Engineer: The target is PTS lactose/cellobiose transporter subunit IIA from Rossellomorea marisflavi: MLSMEENAFAIILKGGNGKSFAMEAIREAKNGNIDKAHALMNKASAELVAAHHLQSDMIRNEVNGTPQPISLLLIHAQDHLMNALTVKDMAGEMIDMYDKMNQGGLLRG

The starting design is a 63-residue minibinder: GAEEIRRGLIELLEDFFERAERAREAKEASGDPNDRDAQIAIDSFYAMTDLAFMALLLFRASQ

Predicted starting complex, target first:
Amino acid sequence: MLSMEENAFAIILKGGNGKSFAMEAIREAKNGNIDKAHALMNKASAELVAAHHLQSDMIRNEVNGTPQPISLLLIHAQDHLMNALTVKDMAGEMIDMYDKMNQGGLLRG
Amino acid sequence: GAEEIRRGLIELLEDFFERAERAREAKEASGDPNDRDAQIAIDSFYAMTDLAFMALLLFRASQ
């Protein structure tokens, strides 16, 4: 059983990994490596799924067990997770944009 | 009351999490890892999960 601090750190780490993969995916798409960008986004998704499973476990413990104290560390971990998800969402849009630019070239004019 | 709000936030959180998991499983079963519309749906349900959990934590901190 992980302590609240261990869960919070794990969420921060997984969020950080997810954000890093998403940012790397953008760079690969910018360089024309669209298949690699998608593979990196899948890795980002896997990290964020794992983080959300830790989040679900914490909620289950709160309902059915001894609730852990609220802490600034836990709230900060939530900020990291939400930030990472937002970055991943935007990265997906940017990868689509680079993919279309590669396929059709730049707009005429 | 406070307990009703707490229970409501937990129910929302669990509902969105279950929707995220079902959407993720459906995308996996479809066999198209690059289905962006499916991924947007998955990410939207996780985003709602995250918002509900943050709301729950902040509500508890305010009690």

How does it sit?

Analyst: Two binder helices lie against a mostly helical site. The first touches target V49, H52, H53, S56, I59 and V63. The second runs from target D96 and K88, past H52 and M82, to I70. All structures and outcomes here are computed, not measured.

Engineer: How does D43H+L51V fare against the starting design?

Analyst: It is predicted to fare worse. With no reliable pose, the cause is uncertain, but the replacements remove binder D43's salt bridge to target K88 and shorten L51, which rests on target M82.

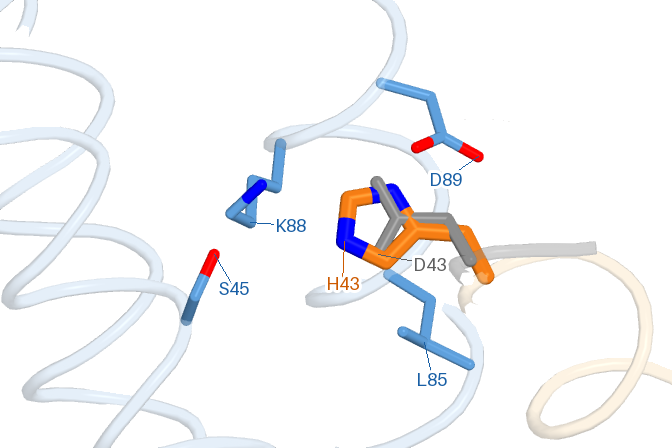
D43H near target L85, K88 and D89, with old side chains gray, new ones orange and target residues blue. Only one of the repeated predictions is pictured each time, with dashes for its possible hydrogen bonds; the text follows the consensus of the predictions, so the two can differ.

Engineer: Where does N34L+F53E+L56M stand?

Analyst: Far behind in the predictions, without a dependable pose. Binder F53 lies against target Q55, M58, I59 and Q78, and a charge probably suits that partly greasy patch poorly.

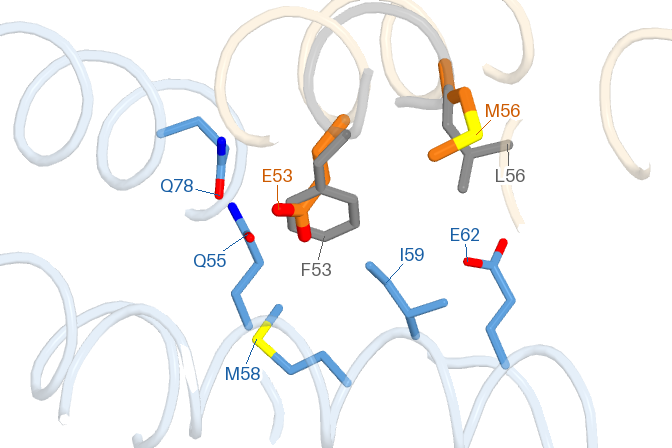
F53E and L56M, overlaid on the earlier pose, near target M58, I59 and E62.

Engineer: Is F17L+F53L+L56F better, worse or equivalent?

Analyst: Worse, as modelled. Binder L17 loses target H52 and H53 while reaching I59, and L53 loses target M58. Binder F56 settles against target E62, apparently without compensating.

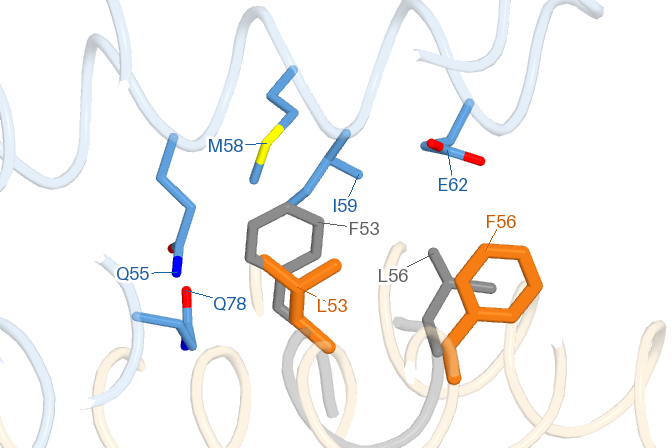
F53L and L56F near target M58, I59 and E62.

Engineer: What would you anticipate from R24Y+N34M+Y46A?

Analyst: A predicted decline. Binder Y24 leaves target V49, and A46 only grazes target H52, where tyrosine covered both V49 and H52. Uncovering that surface may be the cost.

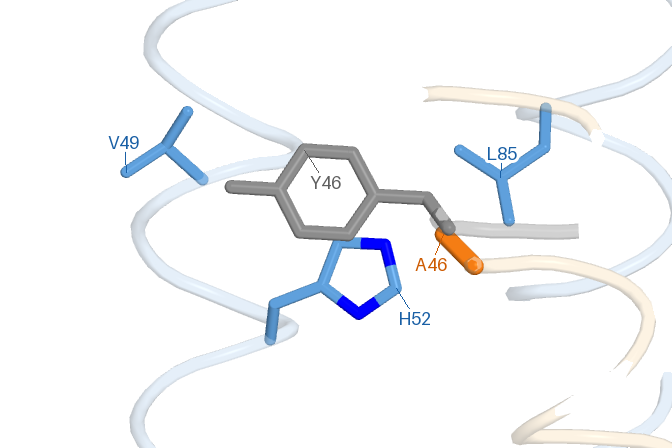
Y46A near target V49, H52 and L85.

Engineer: Is R24M+N34Q enhancing, neutral or detrimental?

Analyst: Neutral for predicted affinity. Binder M24 keeps arginine's contact with target V49, suggesting that the chain's nonpolar length matters more than its charge. Binder Q34 leaves target H38 and brushes N42.

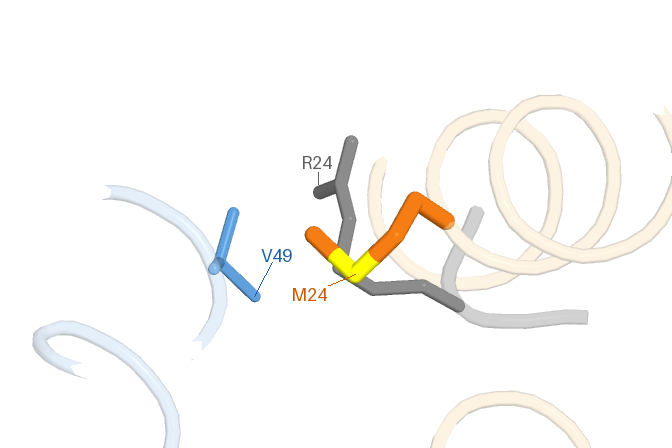
R24M beside target V49.

Engineer: How does R36S+L57F fare?

Analyst: Worse, by prediction. Binder S36 hydrogen-bonds to target D96 but cannot replace arginine's salt bridges to E93 and D96. Binder F57 keeps target L74 and loses I70. Either loss could matter.

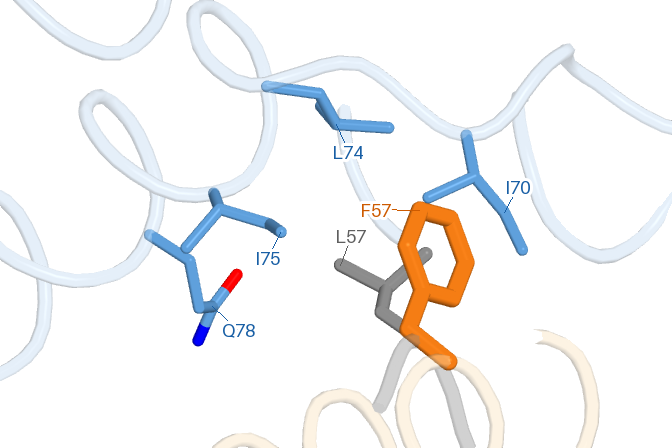
L57F near target I70 and L74.

Engineer: Where does F17M+E18R+Q39E stand?

Analyst: Ahead in the predictions, so it becomes the running best. Binder Q39 hardly met the target, whereas E39 hydrogen-bonds to target S45 and pairs with K88, a plausible source of gain. Binder M17 trades target H52 and H53 for I59, keeping S56. Binder R18 makes no stable contact.

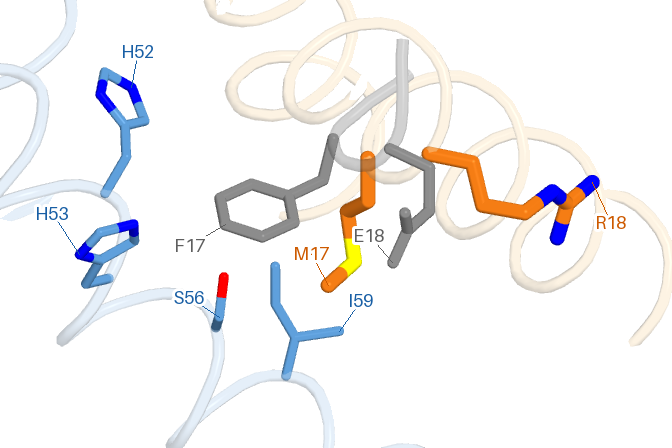
F17M and E18R near target H52, H53, S56 and I59.

Engineer: Is A47N+A61N better, worse or equivalent?

Analyst: Equivalent, as modelled, so it is not kept. Binder N47 only skims target M82 and L85, and N61 rests on target I70, which alanine grazed. These lightly engaged positions seem to tolerate a small polar group.

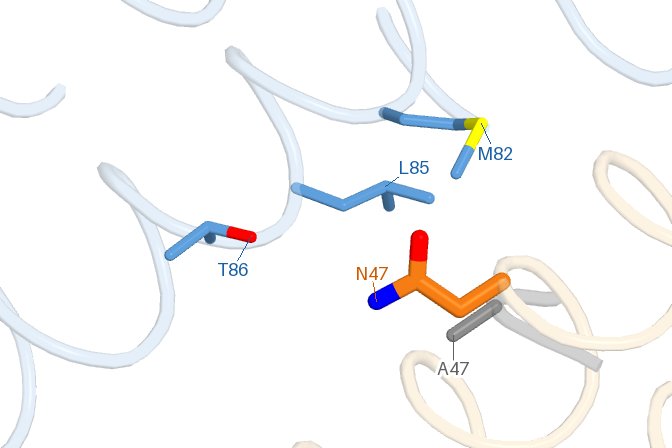
A47N near target M82 and L85.

Engineer: What would you anticipate from D43E+R60V?

Analyst: A large predicted decline. Binder E43 keeps aspartate's contacts. Binder V60 still touches target I70 but loses the salt bridge to E62 and the hydrogen bond to Q68's backbone. That looks costly, though the two replacements are not separated.

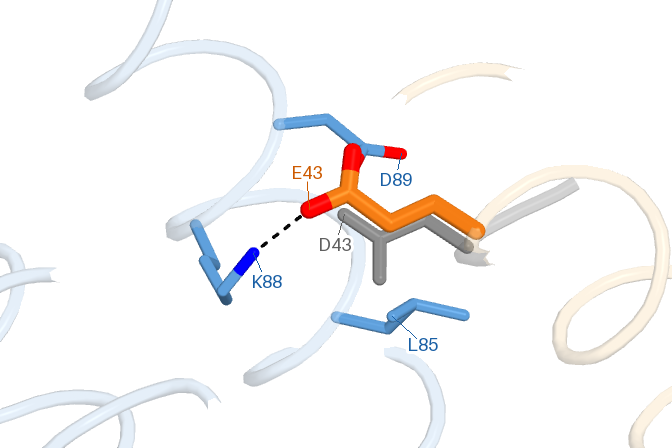
D43E near target L85, K88 and D89.

Engineer: How would you classify I40V+D43E+F53Y?

Analyst: Detrimental to predicted affinity. Binder Y53 keeps most of phenylalanine's contacts but loses target E62, V40 remains marginal, and E43 still pairs with target K88. Such small shifts leave the decline largely unexplained.

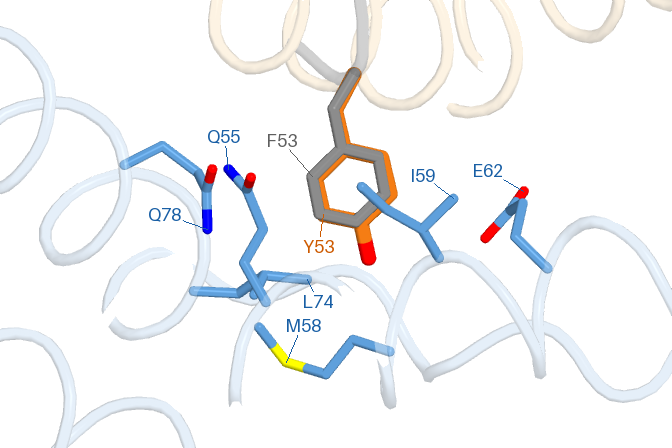
F53Y near target Q55, M58, I59 and Q78.

Engineer: How does I10T+E21D+F53L fare?

Analyst: Far worse, by prediction, and no trustworthy pose emerges. Binder I10 covers target V63, while E21 has no steady partner in the running best. A polar threonine and a smaller residue at binder position 53 plausibly weaken the hydrophobic contact.

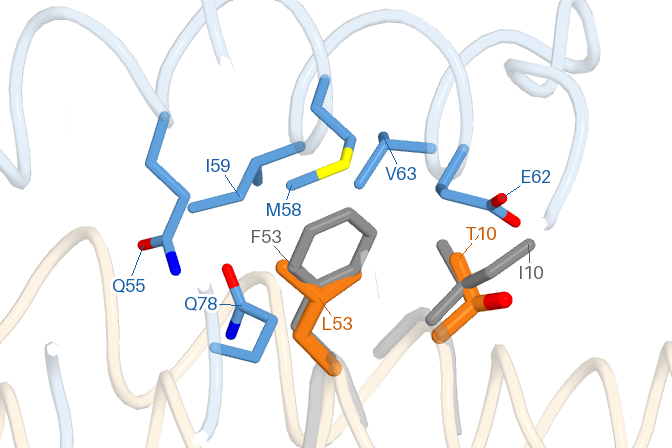
F53L and I10T near target M58, I59 and V63.

Engineer: Where does F53I+L58V+R60Q stand?

Analyst: Far behind in the predictions, again with an uncertain pose. The binder gives up both its ring against target M58 and I59 and its charge beside target E62, and shortens L58 near target I75. The blame cannot be divided.

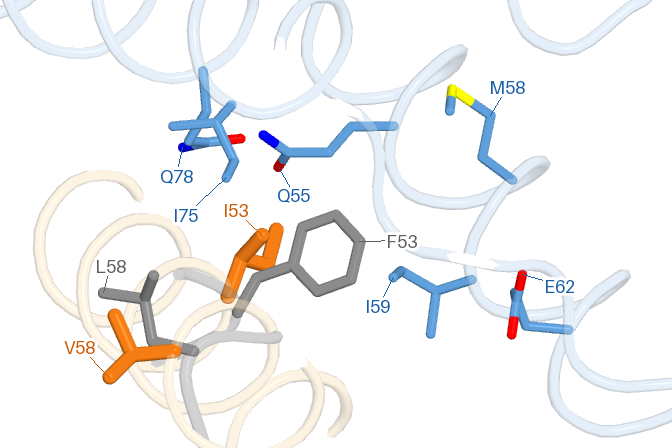
F53I and L58V near target M58, I59 and I75.

Engineer: Is L13A+L51R better, worse or equivalent?

Analyst: Much better, as modelled, and it becomes the running best. Binder A13 still touches target I59, while R51 only grazes target M82, where leucine packed. Binder I10, E14 and M17 gain contacts with target E62, V63 and R60 respectively. Alanine may let the first helix settle closer, though neither replacement is tested alone.

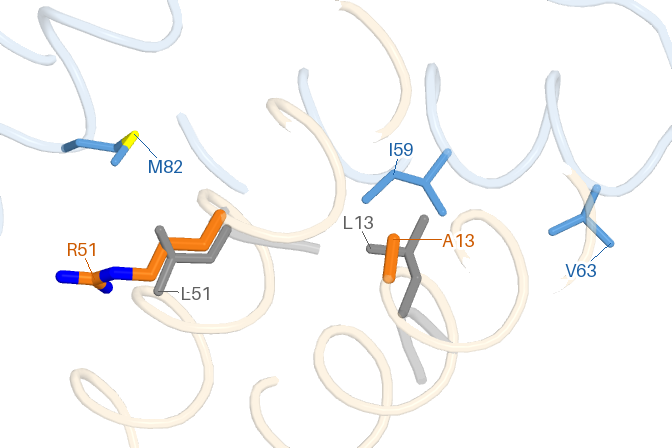
L13A and L51R near target I59, V63 and M82.

Engineer: What would you anticipate from D43K+F53V?

Analyst: A steep predicted decline, with no reliable pose. Binder K43 puts a positive charge where aspartate paired with target K88, and V53 is probably too short to replace the ring.

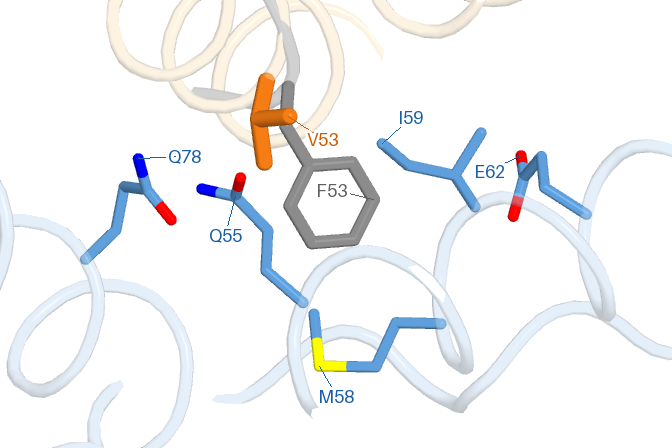
F53V near target Q55, M58, I59 and Q78.

Engineer: How would you classify P33A+F53V?

Analyst: Strongly detrimental to predicted affinity. Binder V53 loses target M58, and the first helix loses its contacts with target V63. Binder A33 brushes target N42 as proline did, so valine is the likelier cause, although removing proline could loosen the loop.

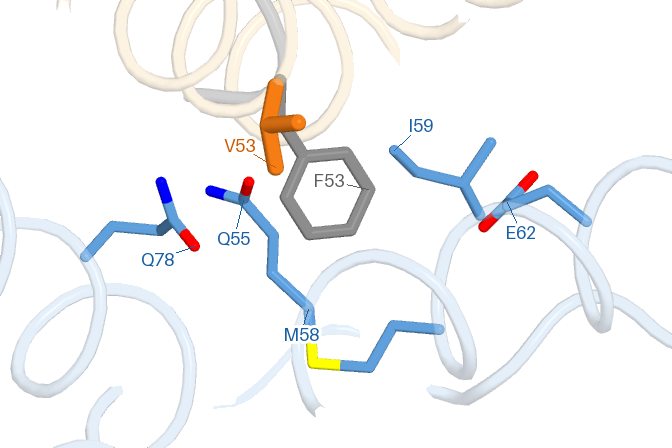
F53V near target M58 and I59.

Engineer: How does I10L+L12R fare?

Analyst: Better, by prediction, making it the running best. Binder L10 keeps isoleucine's contacts with target E62 and V63, and R12 has no steady partner. The benefit may be indirect, since binder R6 gains a salt bridge to target E62 and M54 reaches target D79.

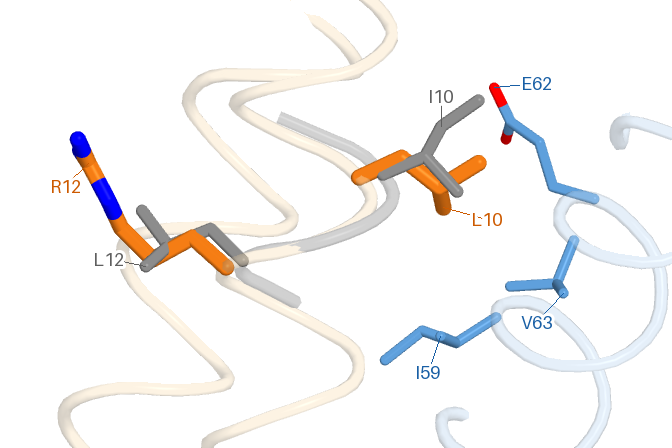
I10L and L12R near target I59, E62 and V63.

Engineer: Where does E14W+Y46W+F53M stand?

Analyst: Far behind in the predictions. Binder W14 spreads from target V63 onto I59 and R60, and W46 stays on target H52. However, binder M53 loses target M58 and Q78, and D50 no longer packs against target H52. Added bulk apparently cannot offset those losses.

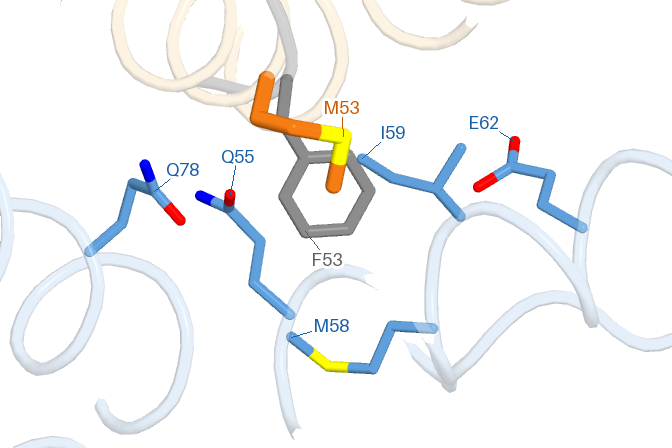
F53M near target Q55, M58, I59 and Q78.

Engineer: Is D43L+A47N+D50Y better, worse or equivalent?

Analyst: Much worse, as modelled. Binder L43 loses the salt bridge to target K88. Binder Y50 retains only target M82, giving up L81 and the hydrogen bonds to H52 and Q55. Binder N47 was tolerated earlier, so the lost aspartates are the likelier causes.

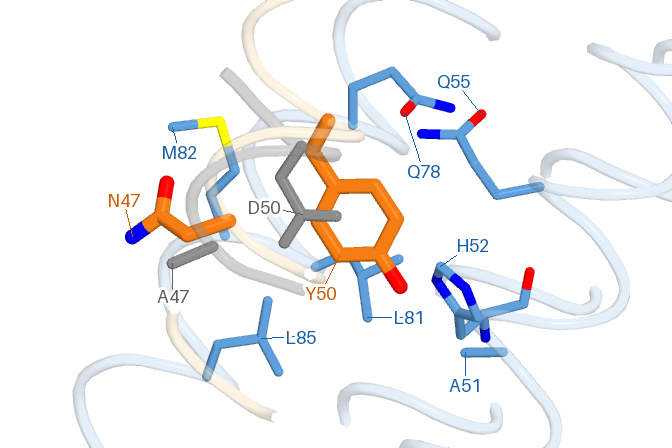
D50Y and A47N near target H52, Q55 and M82.

Engineer: What would you anticipate from D43E+Y46F+L56M?

Analyst: A large predicted decline, which the contacts do not explain. Binder E43 keeps target K88, F46 adds target V49 and L85, and M56 meets target E62. The longer glutamate may crowd the like-charged target D89, but that is conjecture.

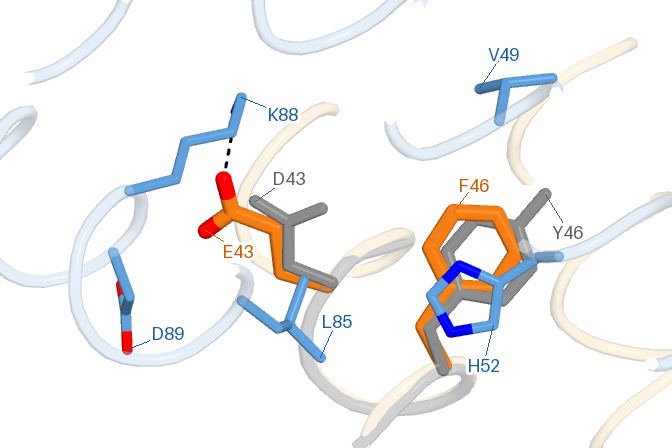
D43E and Y46F near target H52, K88 and D89.

Engineer: Which design is best overall?

Analyst: The one carrying I10L+L12R+L13A+F17M+E18R+Q39E+L51R, predicted to bind far better than the start, with a confident interface: GAEEIRRGLLERAEDFMRRAERAREAKEASGDPNDRDAEIAIDSFYAMTDRAFMALLLFRASQ

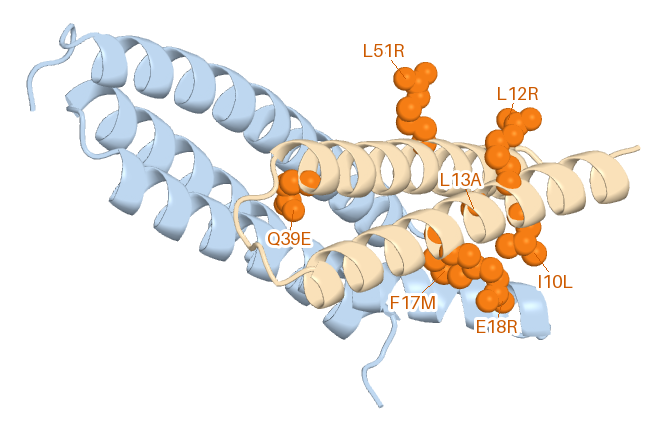
The final complex, with the target pale blue, the binder pale orange and side chains differing from the start as orange spheres.

Engineer: What does this target want from a binder?

Analyst: The predictions favor a hydrophobic core flanked by matched charges. On the second helix, binder F53 covers target Q55, M58, I59 and Q78, with M54 and L57 extending toward target I75, L74 and I70. Binder Y46 rests on target H52, and D50 hydrogen-bonds to target H52 and Q55. Binder E39 and D43 pair with target K88, R36 with target E93 and D96, and R6 and R60 with target E62. Along the first helix, the favored design has nonpolar L10 and M17 against target V63 and I59, with a small A13 between them.

The predictions argue against replacing binder F53 or D43, even conservatively, and against removing the charges at binder positions 36, 50 and 60. Every such variant falls behind, although each carries other replacements too.